The target is a zinc-binding domain-containing protein from Sphingosinicellaceae.

Target sequence: MPERKFPDTWVHQHRVHDAGLLGYTVELTCPGCGRVRGFDPYALWWLFEQRGWDDRLKHVPRRFRCTPCYIARRRVVRPTLRITNDPATDDTLKRPDALTWKKSVKRRQT

Starting nanobody, numbered sequentially rather than by an antibody scheme: QVQLQESGGGLVQAGGSLRLSCAASGRTDSIVSVGWFRQAPGKEREFVAAISWRGSSTNYADSVKGRFTISRDNAKNTVYLQMNSLKPEDTAVYYCAALSFRNRAGYYAYWGQGTQVTVSS

The two are predicted to dock like this:
């Protein structure tokens, strides 16, 4: 059964950093094979920060491809994205330390 | 670690309003966000609204958008849920819950004891 999700309009208006402010998981799903990766928002934000990438959620999928689909079929398959309250499951990315995160929140306050 | 205490529940007629409070104590500097959840008898607990502890990010369940407003007062370490235009289907025990940076995303480690909201027609 699907978990509670945010509507598509929230995703189009928000950033990975906003998912971090609320503590939500960024879930990427391969439409080709169904592979699911639940990313920790702090770790995902930190990856984008270190790479200098725009962290608007609508732009996140273009930075990924499904590796199994590429290996099996030589197809570049971009994931779909949703935001969930489910615990993150991906362990391939490292979080920033808490001070780095806190500073990022302070920088974005106006 | 973090303790949460809800208040403000009660009995109200349909169309009425209530304001719930969630007072946080303990290691409140570790809080990332606070959410309100509710559970009616025989139903699963459902998300109502959430607010970031810092910054200005909020989120609402579709069923409460336009009627409920979540806010916070950092000086008092308190989160509020203003509930307007209440309906009988809003009847539930309301819980506040906190997520800490020390916990993985989506894991609300700290919960209040709940406050009953009953909306009569």
């Amino acid at each position: 059964m699907p978990e509670r999700k945010f509507p598509d309009t929230w995703v189009h208006q928000h950033r990975v950093h906003d998912a971090g402010l609320l503590g939500y998981t960024v879930e990427l799903t391969c439409p080709g094979c169904g592979r699911v990766r639940g990313f920790d928002p702090y770790a995902l934000w930190w990856l984008f920060e270190q790479r200098g990438w725009d962290d608007r959620l609508k732009h996140v999928p273009r930075r990924f491809r499904c590796t199994p689909c590429y290996i099996a079929r030589r197809r570049v398959v971009r994931p779909t994205l949703r935001i969930t309250n489910d615990p993150a499951t991906d362990d391939t990315l490292k979080r920033p330390d808490a001070l780095t995160w806190k500073k990022s929140v302070k920088r974005r306050q106006t | 670690q973090v303790q949460l205490q809800e208040s403000g529940g009660g009995l109200v007629q349909a169309g009425g309003s209530l304001r719930l409070s969630c007072a946080a104590s303990g290691r409140t500097d570790s809080i990332v966000s606070v959410g309100w959840f509710r559970q009616a008898p025989g139903k699963e607990r459902e998300f109502v609204a959430a607010i970031s502890w810092r910054g200005s990010s909020t989120n609402y369940a579709d069923s409460v958008k336009g009627r409920f407003t979540i806010s916070r007062d950092n000086a008092k370490n308190t989160v509020y849920l203003q509930m307007n235009s209440l309906k009988p289907e809003d009847t539930a025990v309301y819980y506040c819950a906190a997520l800490s940076f020390r916990n993985r995303a989506g894991y609300y480690a700290y919960w209040g004891q709940g406050t009953q909201v009953t909306v009569s027609s």

All structures and effects on binding described here are computational predictions, not measurements.

Is L to H at position 99 of the binder a change I'd regret ordering?

Result: Not really; predicted binding is about the same. In CDR3, L99 rests against target G23. Histidine keeps that contact and adds a hydrogen bond to the G23 backbone. Elsewhere, the backbone of binder A105 gains a hydrogen bond to target T25, while binder F47 loses touch with target R4. These shifts may cancel out, and the starting nanobody remains the parent sequence.

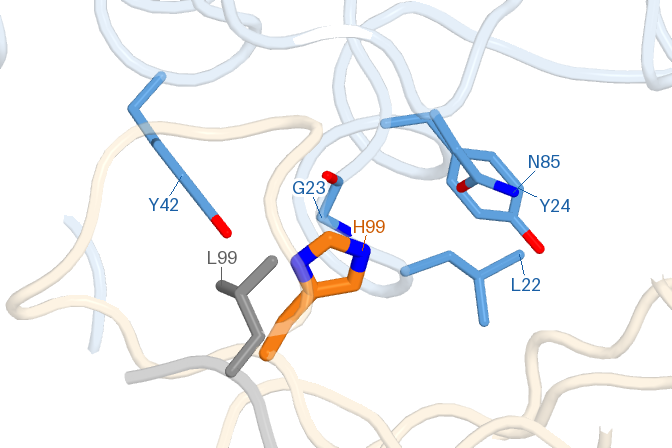
L to H at position 99 near target L22, G23 and N85, with the old side chain gray, the new one orange and target residues blue. These views use one predicted model apiece and draw its polar contacts as dashes; the discussion ignores those that don't recur across predictions.

Is L to Y at position 99 favourable or unfavourable for binding?

Result: Neither; it looks neutral in the prediction. Tyrosine still meets target G23, and also reaches target Y42 and hydrogen-bonds to target R95. The added contacts may only repay the cost of fitting in a large ring. The change is not kept.

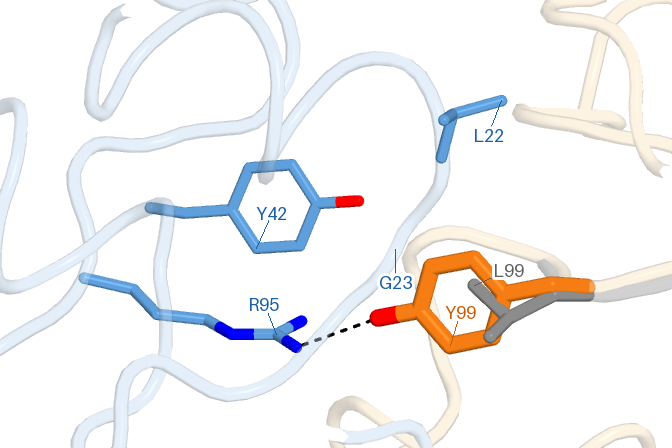
L to Y at position 99, with target G23, Y42 and R95.

Would G to R at position 55 hurt how this binder sticks to the target?

Result: Yes, it is predicted to hurt badly. G55, in CDR2, only grazes target V105 and Q109. With arginine, the binder cannot be placed reliably, so there are no new contacts to interpret. The loop may depend on glycine's small size or its unusual backbone freedom.

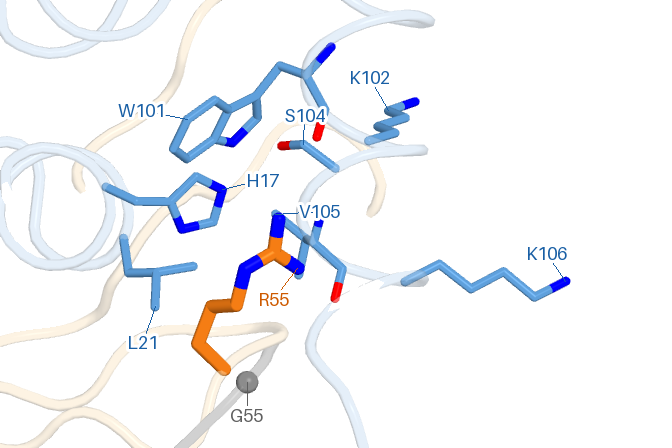
G to R at position 55, laid onto the parent's pose, with target L21, W101 and V105.

Does G to Y at position 55 represent an improvement in binding?

Result: No, a large predicted regression. Glycine's faint contacts with target V105 and Q109 again give way to an uncertain binding arrangement. Since an aromatic ring fares like a positive charge, added bulk or the loss of glycine seems the likelier cause.

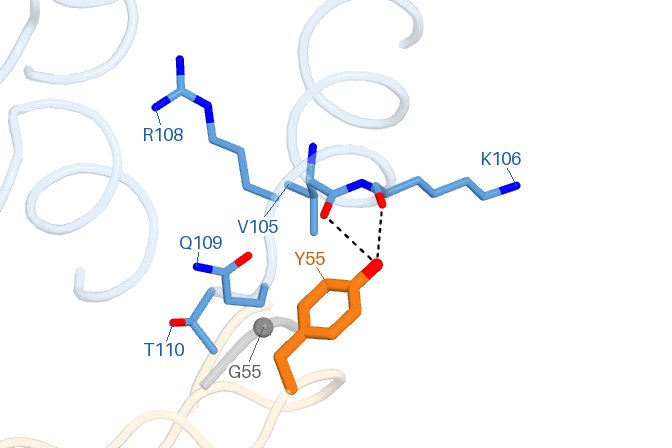
G to Y at position 55, with target V105, R108 and Q109.

Would I regret ordering S to V at position 57?

Result: No, it greatly improves predicted binding. S57, in CDR2, lies against target L21 and L22. Valine holds on to both and extends to target D18, while the backbone of binder T58 gains a hydrogen bond to target W10. A branched, nonpolar side chain probably covers these helical leucines better than a polar serine can. This candidate becomes the parent sequence.

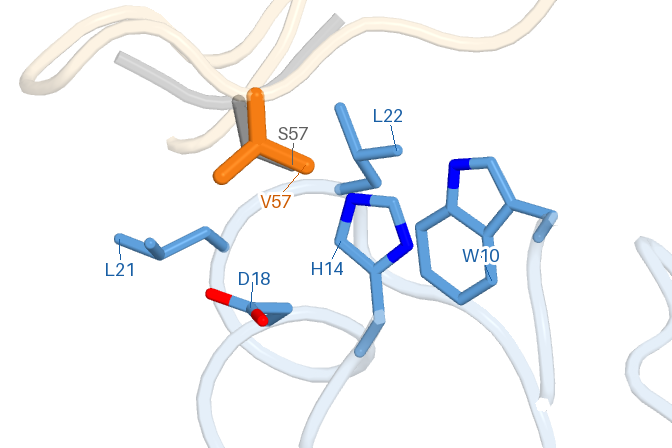
S to V at position 57, with target W10, D18, L21 and L22.

Does Y to R at position 108 count as favourable or unfavourable?

Result: Strongly unfavourable, by prediction. Binder Y108, in CDR3, makes only glancing contact with target L22, Y24 and N85, yet the arginine candidate has no dependable bound position. Such light contacts do not explain so large a loss; the ring may help hold CDR3 in shape.

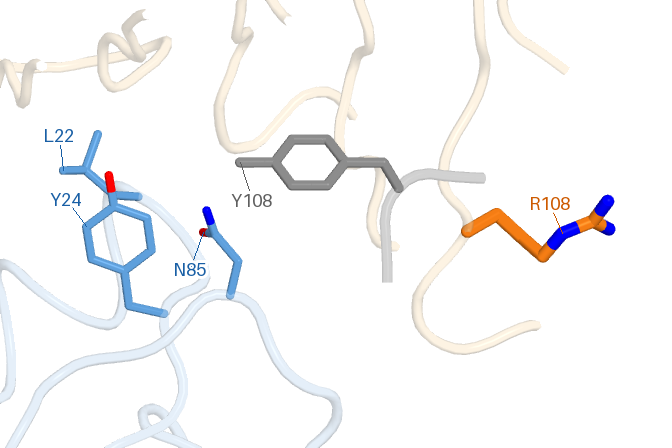
Y to R at position 108, laid onto the parent's pose, with target L22, Y24 and N85.

Would Y to D at position 108 weaken the binder's hold?

Result: Yes, it is predicted to weaken it severely. Where tyrosine skims target L22, Y24 and N85, aspartate leaves the complex too uncertain to read. Both charges fare poorly, which suggests that the sign of the charge is not the issue.

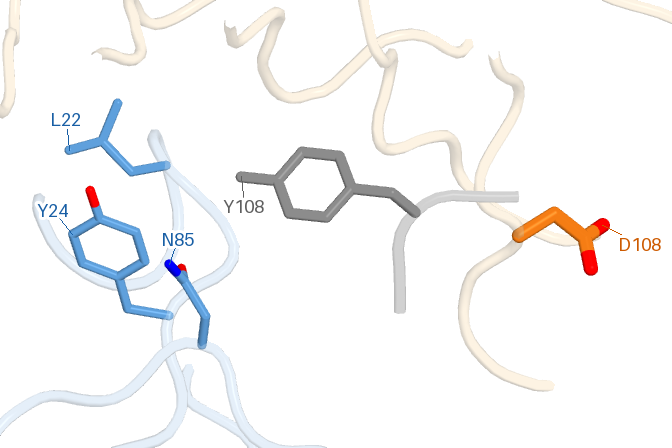
Y to D at position 108, laid onto the parent's pose, with target L22, Y24 and N85.

Is R to K at position 102 an improvement in binding?

Result: No; predicted binding is neither better nor worse. Arginine and lysine at this CDR3 position both just brush target R95. Swapping one long, positive side chain for another probably matters little with so slight a contact. The parent sequence keeps R102.

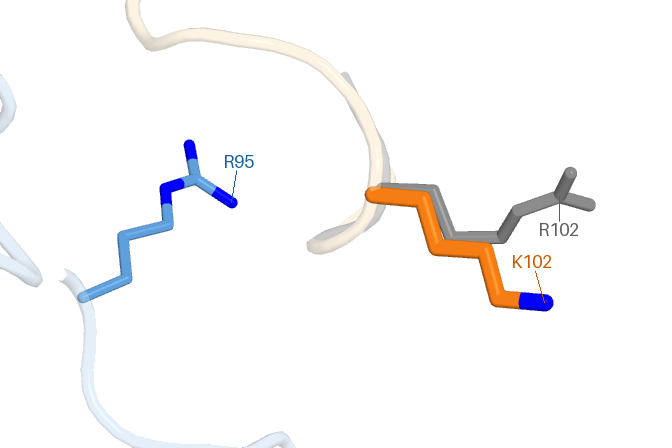
R to K at position 102, with target R95.

Is Y to S at position 108 something I'd regret ordering?

Result: Probably; predicted binding gets much worse. The light contacts with target L22, Y24 and N85 are again replaced by no trustworthy arrangement. Serine is uncharged and retains a hydroxyl, so the common thread among these replacements appears to be the missing aromatic ring.

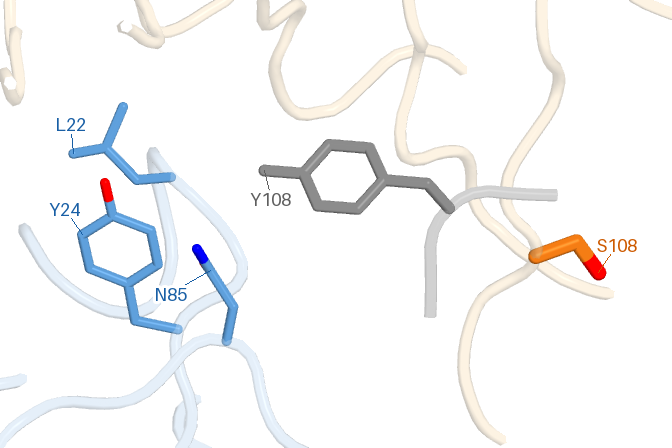
Y to S at position 108, laid onto the parent's pose, with target L22, Y24 and N85.

Is S to A at position 33 favourable or unfavourable for binding?

Result: Favourable, according to the prediction. S33, in CDR1, touches target L22 and hydrogen-bonds to its backbone. Alanine gives up the bond but keeps the packing. A hydroxyl must shed water to enter an interface, and beside a leucine its hydrogen bond may not cover that cost. A33 joins V57 in the parent sequence.

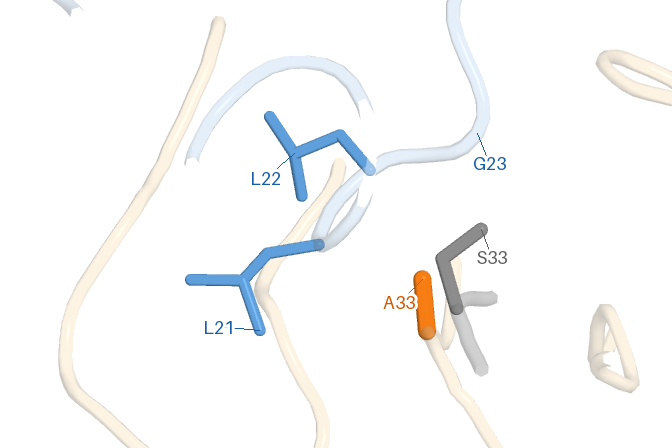
S to A at position 33, with target L21, L22 and G23.

Would I to A at position 51 hurt how the binder sticks?

Result: Yes, it is predicted to hurt. This CDR2 residue is only marginally in contact with target L22, before and after, so the contacts do not account for the loss. Position 51 commonly points into a nanobody's core, where trimming it could leave the loop less well supported.

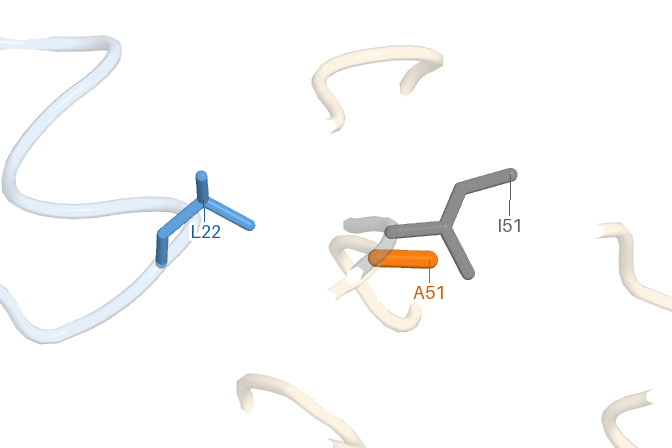
I to A at position 51, with target L22.

Does S to E at position 52 improve binding to the target?

Result: No, it is a large computed regression. Like serine, glutamate at this CDR2 position sits against target L21. The backbone of binder R54 gains a hydrogen bond to target Q109, and binder A105 bonds backbone to backbone with target A88, but binder V57 loses its contact with target D18. A longer, charged side chain beside the leucine patch plausibly costs more than the new bonds return.

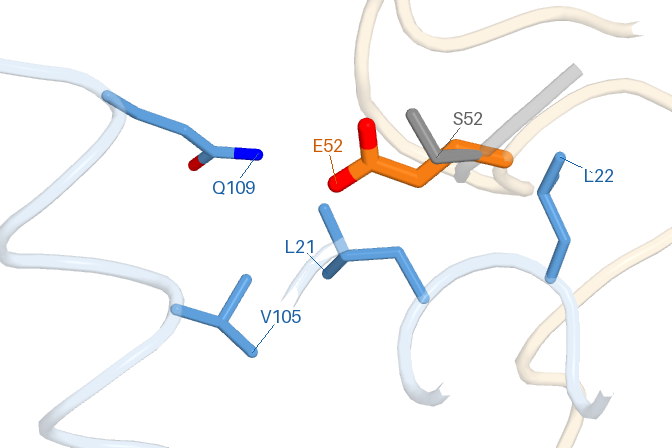
S to E at position 52, with target L21, L22 and Q109.

Binding-wise, would I regret L to F at position 99?

Result: Probably; predicted binding gets worse. Phenylalanine retains leucine's contact with target G23 and adds target Y42, as tyrosine does, but cannot make tyrosine's hydrogen bond to target R95. Since histidine and tyrosine come out neutral, albeit in an earlier parent sequence, a ring here may need a polar interaction just to break even.

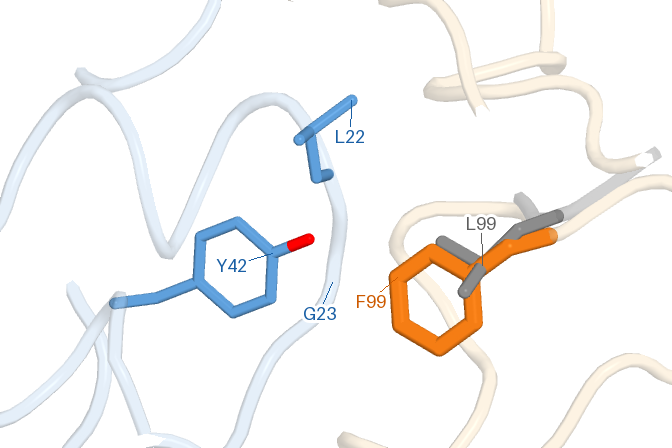
L to F at position 99, with target L22, G23 and Y42.

Is N to K at position 103 a favourable or an unfavourable change?

Result: Unfavourable in the prediction. This CDR3 residue hydrogen-bonds to target R95 through its backbone, and lysine preserves that bond, so the contacts offer no explanation. Extra positive charge between binder R102 and R104, or a shift in the loop's preferred shape, could be responsible.

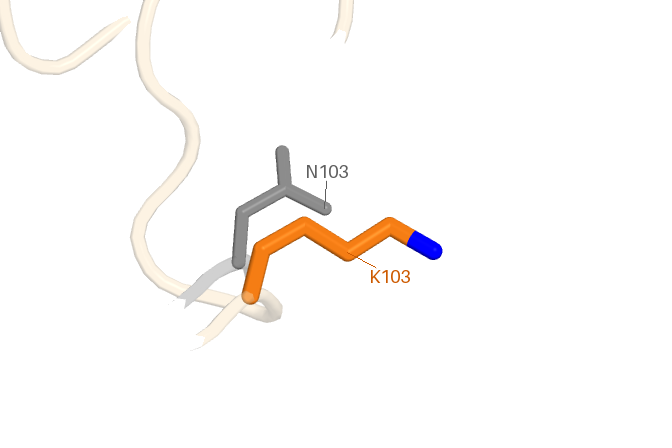
N to K at position 103, with no target residue close enough to be drawn.

Would I to L at position 51 loosen the binder's grip?

Result: No, the prediction shows no real effect. Leucine, like isoleucine, scarcely reaches target L22, although binder F101 picks up packing against target R95. Set beside the alanine candidate, this suggests that hydrophobic volume matters more here than exact shape. The parent sequence keeps I51.

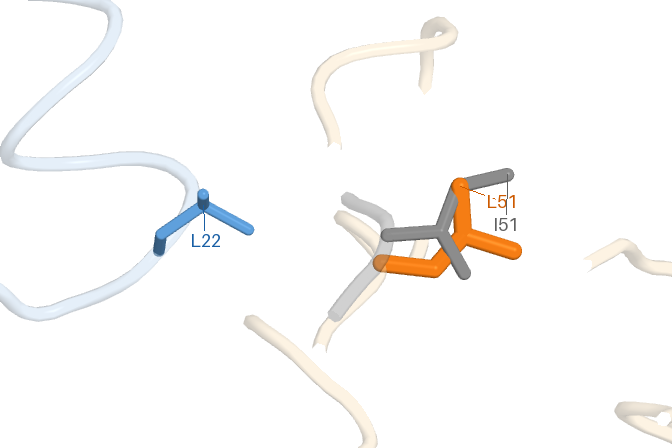
I to L at position 51, with target L22.

Does G to D at position 55 represent an improvement in binding?

Result: No, a predicted regression. Glycine lies at the fringe of target Q109, whereas aspartate forms a salt bridge with target R108, and binder D62 gains contact with target P7. The charge pairing may be why the loss is milder than with arginine or tyrosine, but it apparently cannot make up for giving up glycine.

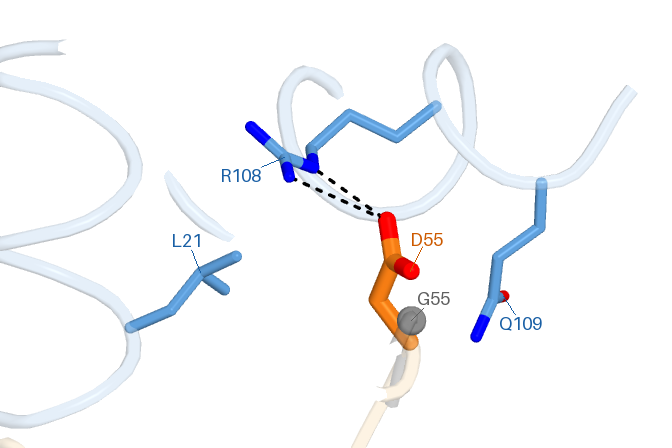
G to D at position 55, with target L21, R108 and Q109.

Is L to K at position 99 a change I'd regret ordering?

Result: No, it improves predicted binding. Leucine simply rests on target G23. Lysine does that too, and also hydrogen-bonds to the backbones of target L22 and G23 and to target N85. Nearby, binder V32 now meets target Y42, binder Y108 settles against target N85, and binder A105 bonds backbone to backbone with target A88, though binder N59 loses its packing on target Y24. A slender, flexible chain ending in a hydrogen-bond donor seems to suit this polar site better than leucine or any of the rings tried. K99 is carried forward with A33 and V57.

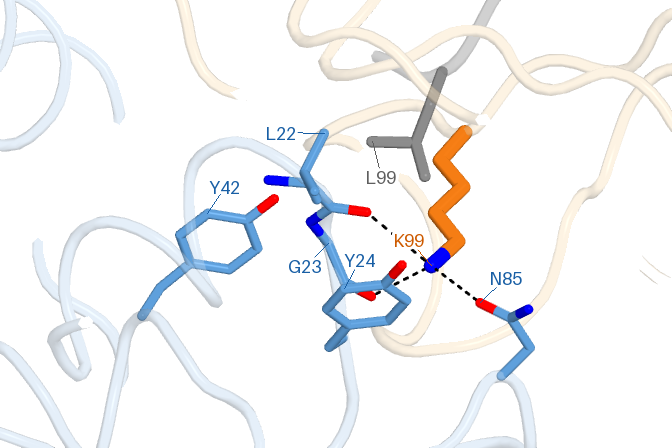
L to K at position 99, with target L22, G23, Y42 and N85.

Is Y to W at position 107 favourable or unfavourable for binding?

Result: Unfavourable, as modelled. Y107, in CDR3, leans on target P87, while tryptophan makes only faint contact with target N85 and P87. Aromatic rings often stack well on proline, but the larger one may not fit in the same orientation.

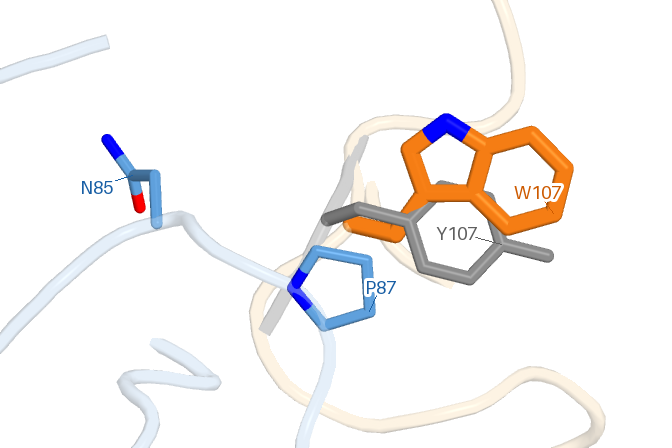
Y to W at position 107, with target N85 and P87.

Would Y to E at position 107 hurt how this binder sticks to the target?

Result: No, little effect is expected. Glutamate maintains tyrosine's contact with target P87, perhaps through the nonpolar stem of its side chain. Staying against the proline appears to count for more than being aromatic. The parent sequence keeps Y107.

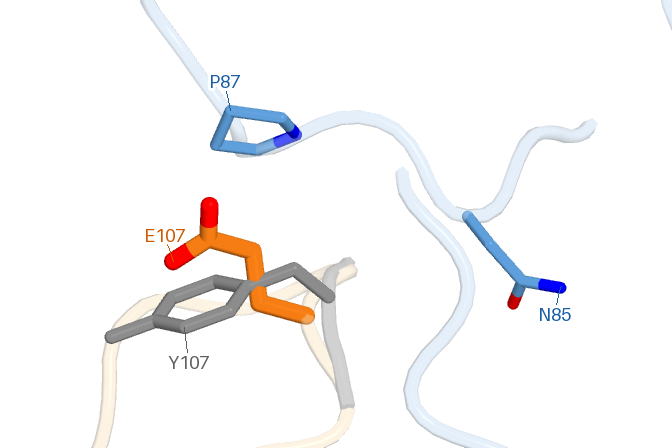
Y to E at position 107, with target N85 and P87.

The best design overall combines S to A at position 33, S to V at position 57 and L to K at position 99. It is predicted to bind far better than the starting nanobody, and its interface is modelled with confidence.

Final sequence: QVQLQESGGGLVQAGGSLRLSCAASGRTDSIVAVGWFRQAPGKEREFVAAISWRGSVTNYADSVKGRFTISRDNAKNTVYLQMNSLKPEDTAVYYCAAKSFRNRAGYYAYWGQGTQVTVSS

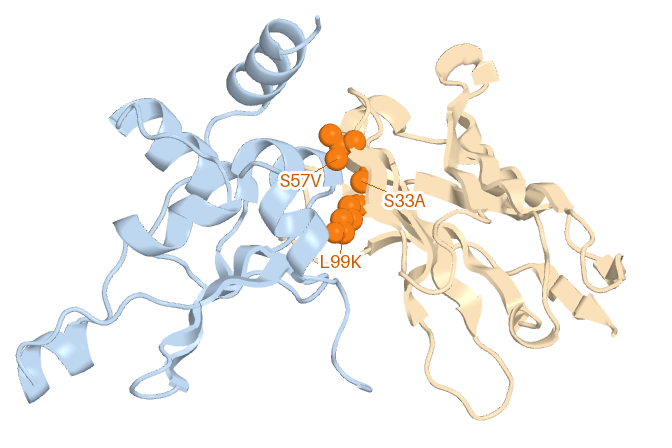
The whole final complex, with the target pale blue, the binder pale orange and the side chains that differ from the start as orange spheres.

The predictions favour a binder that covers target L21 and L22 with compact side chains: nonpolar valine at 57 and alanine at 33, with serine retained at 52. The adjoining backbone of target L22 and G23, together with target N85, is best met by a flexible hydrogen-bond donor, lysine at 99. Around these, binder F101 nestles among target Y42, D97, A98 and W101, and the CDR3 backbone bonds to target G23, A88 and R95, although no candidate tests those contacts directly.

The predictions also favour keeping residues whose side chains touch the target little: glycine at 55, isoleucine or leucine at 51, asparagine at 103 and tyrosine at 108. Position 102 accepts arginine or lysine, and 107 accepts tyrosine or glutamate against target P87. They argue against glutamate at 52, phenylalanine at 99 and tryptophan at 107, and against assuming that an added hydrogen bond or salt bridge is enough to make a better design.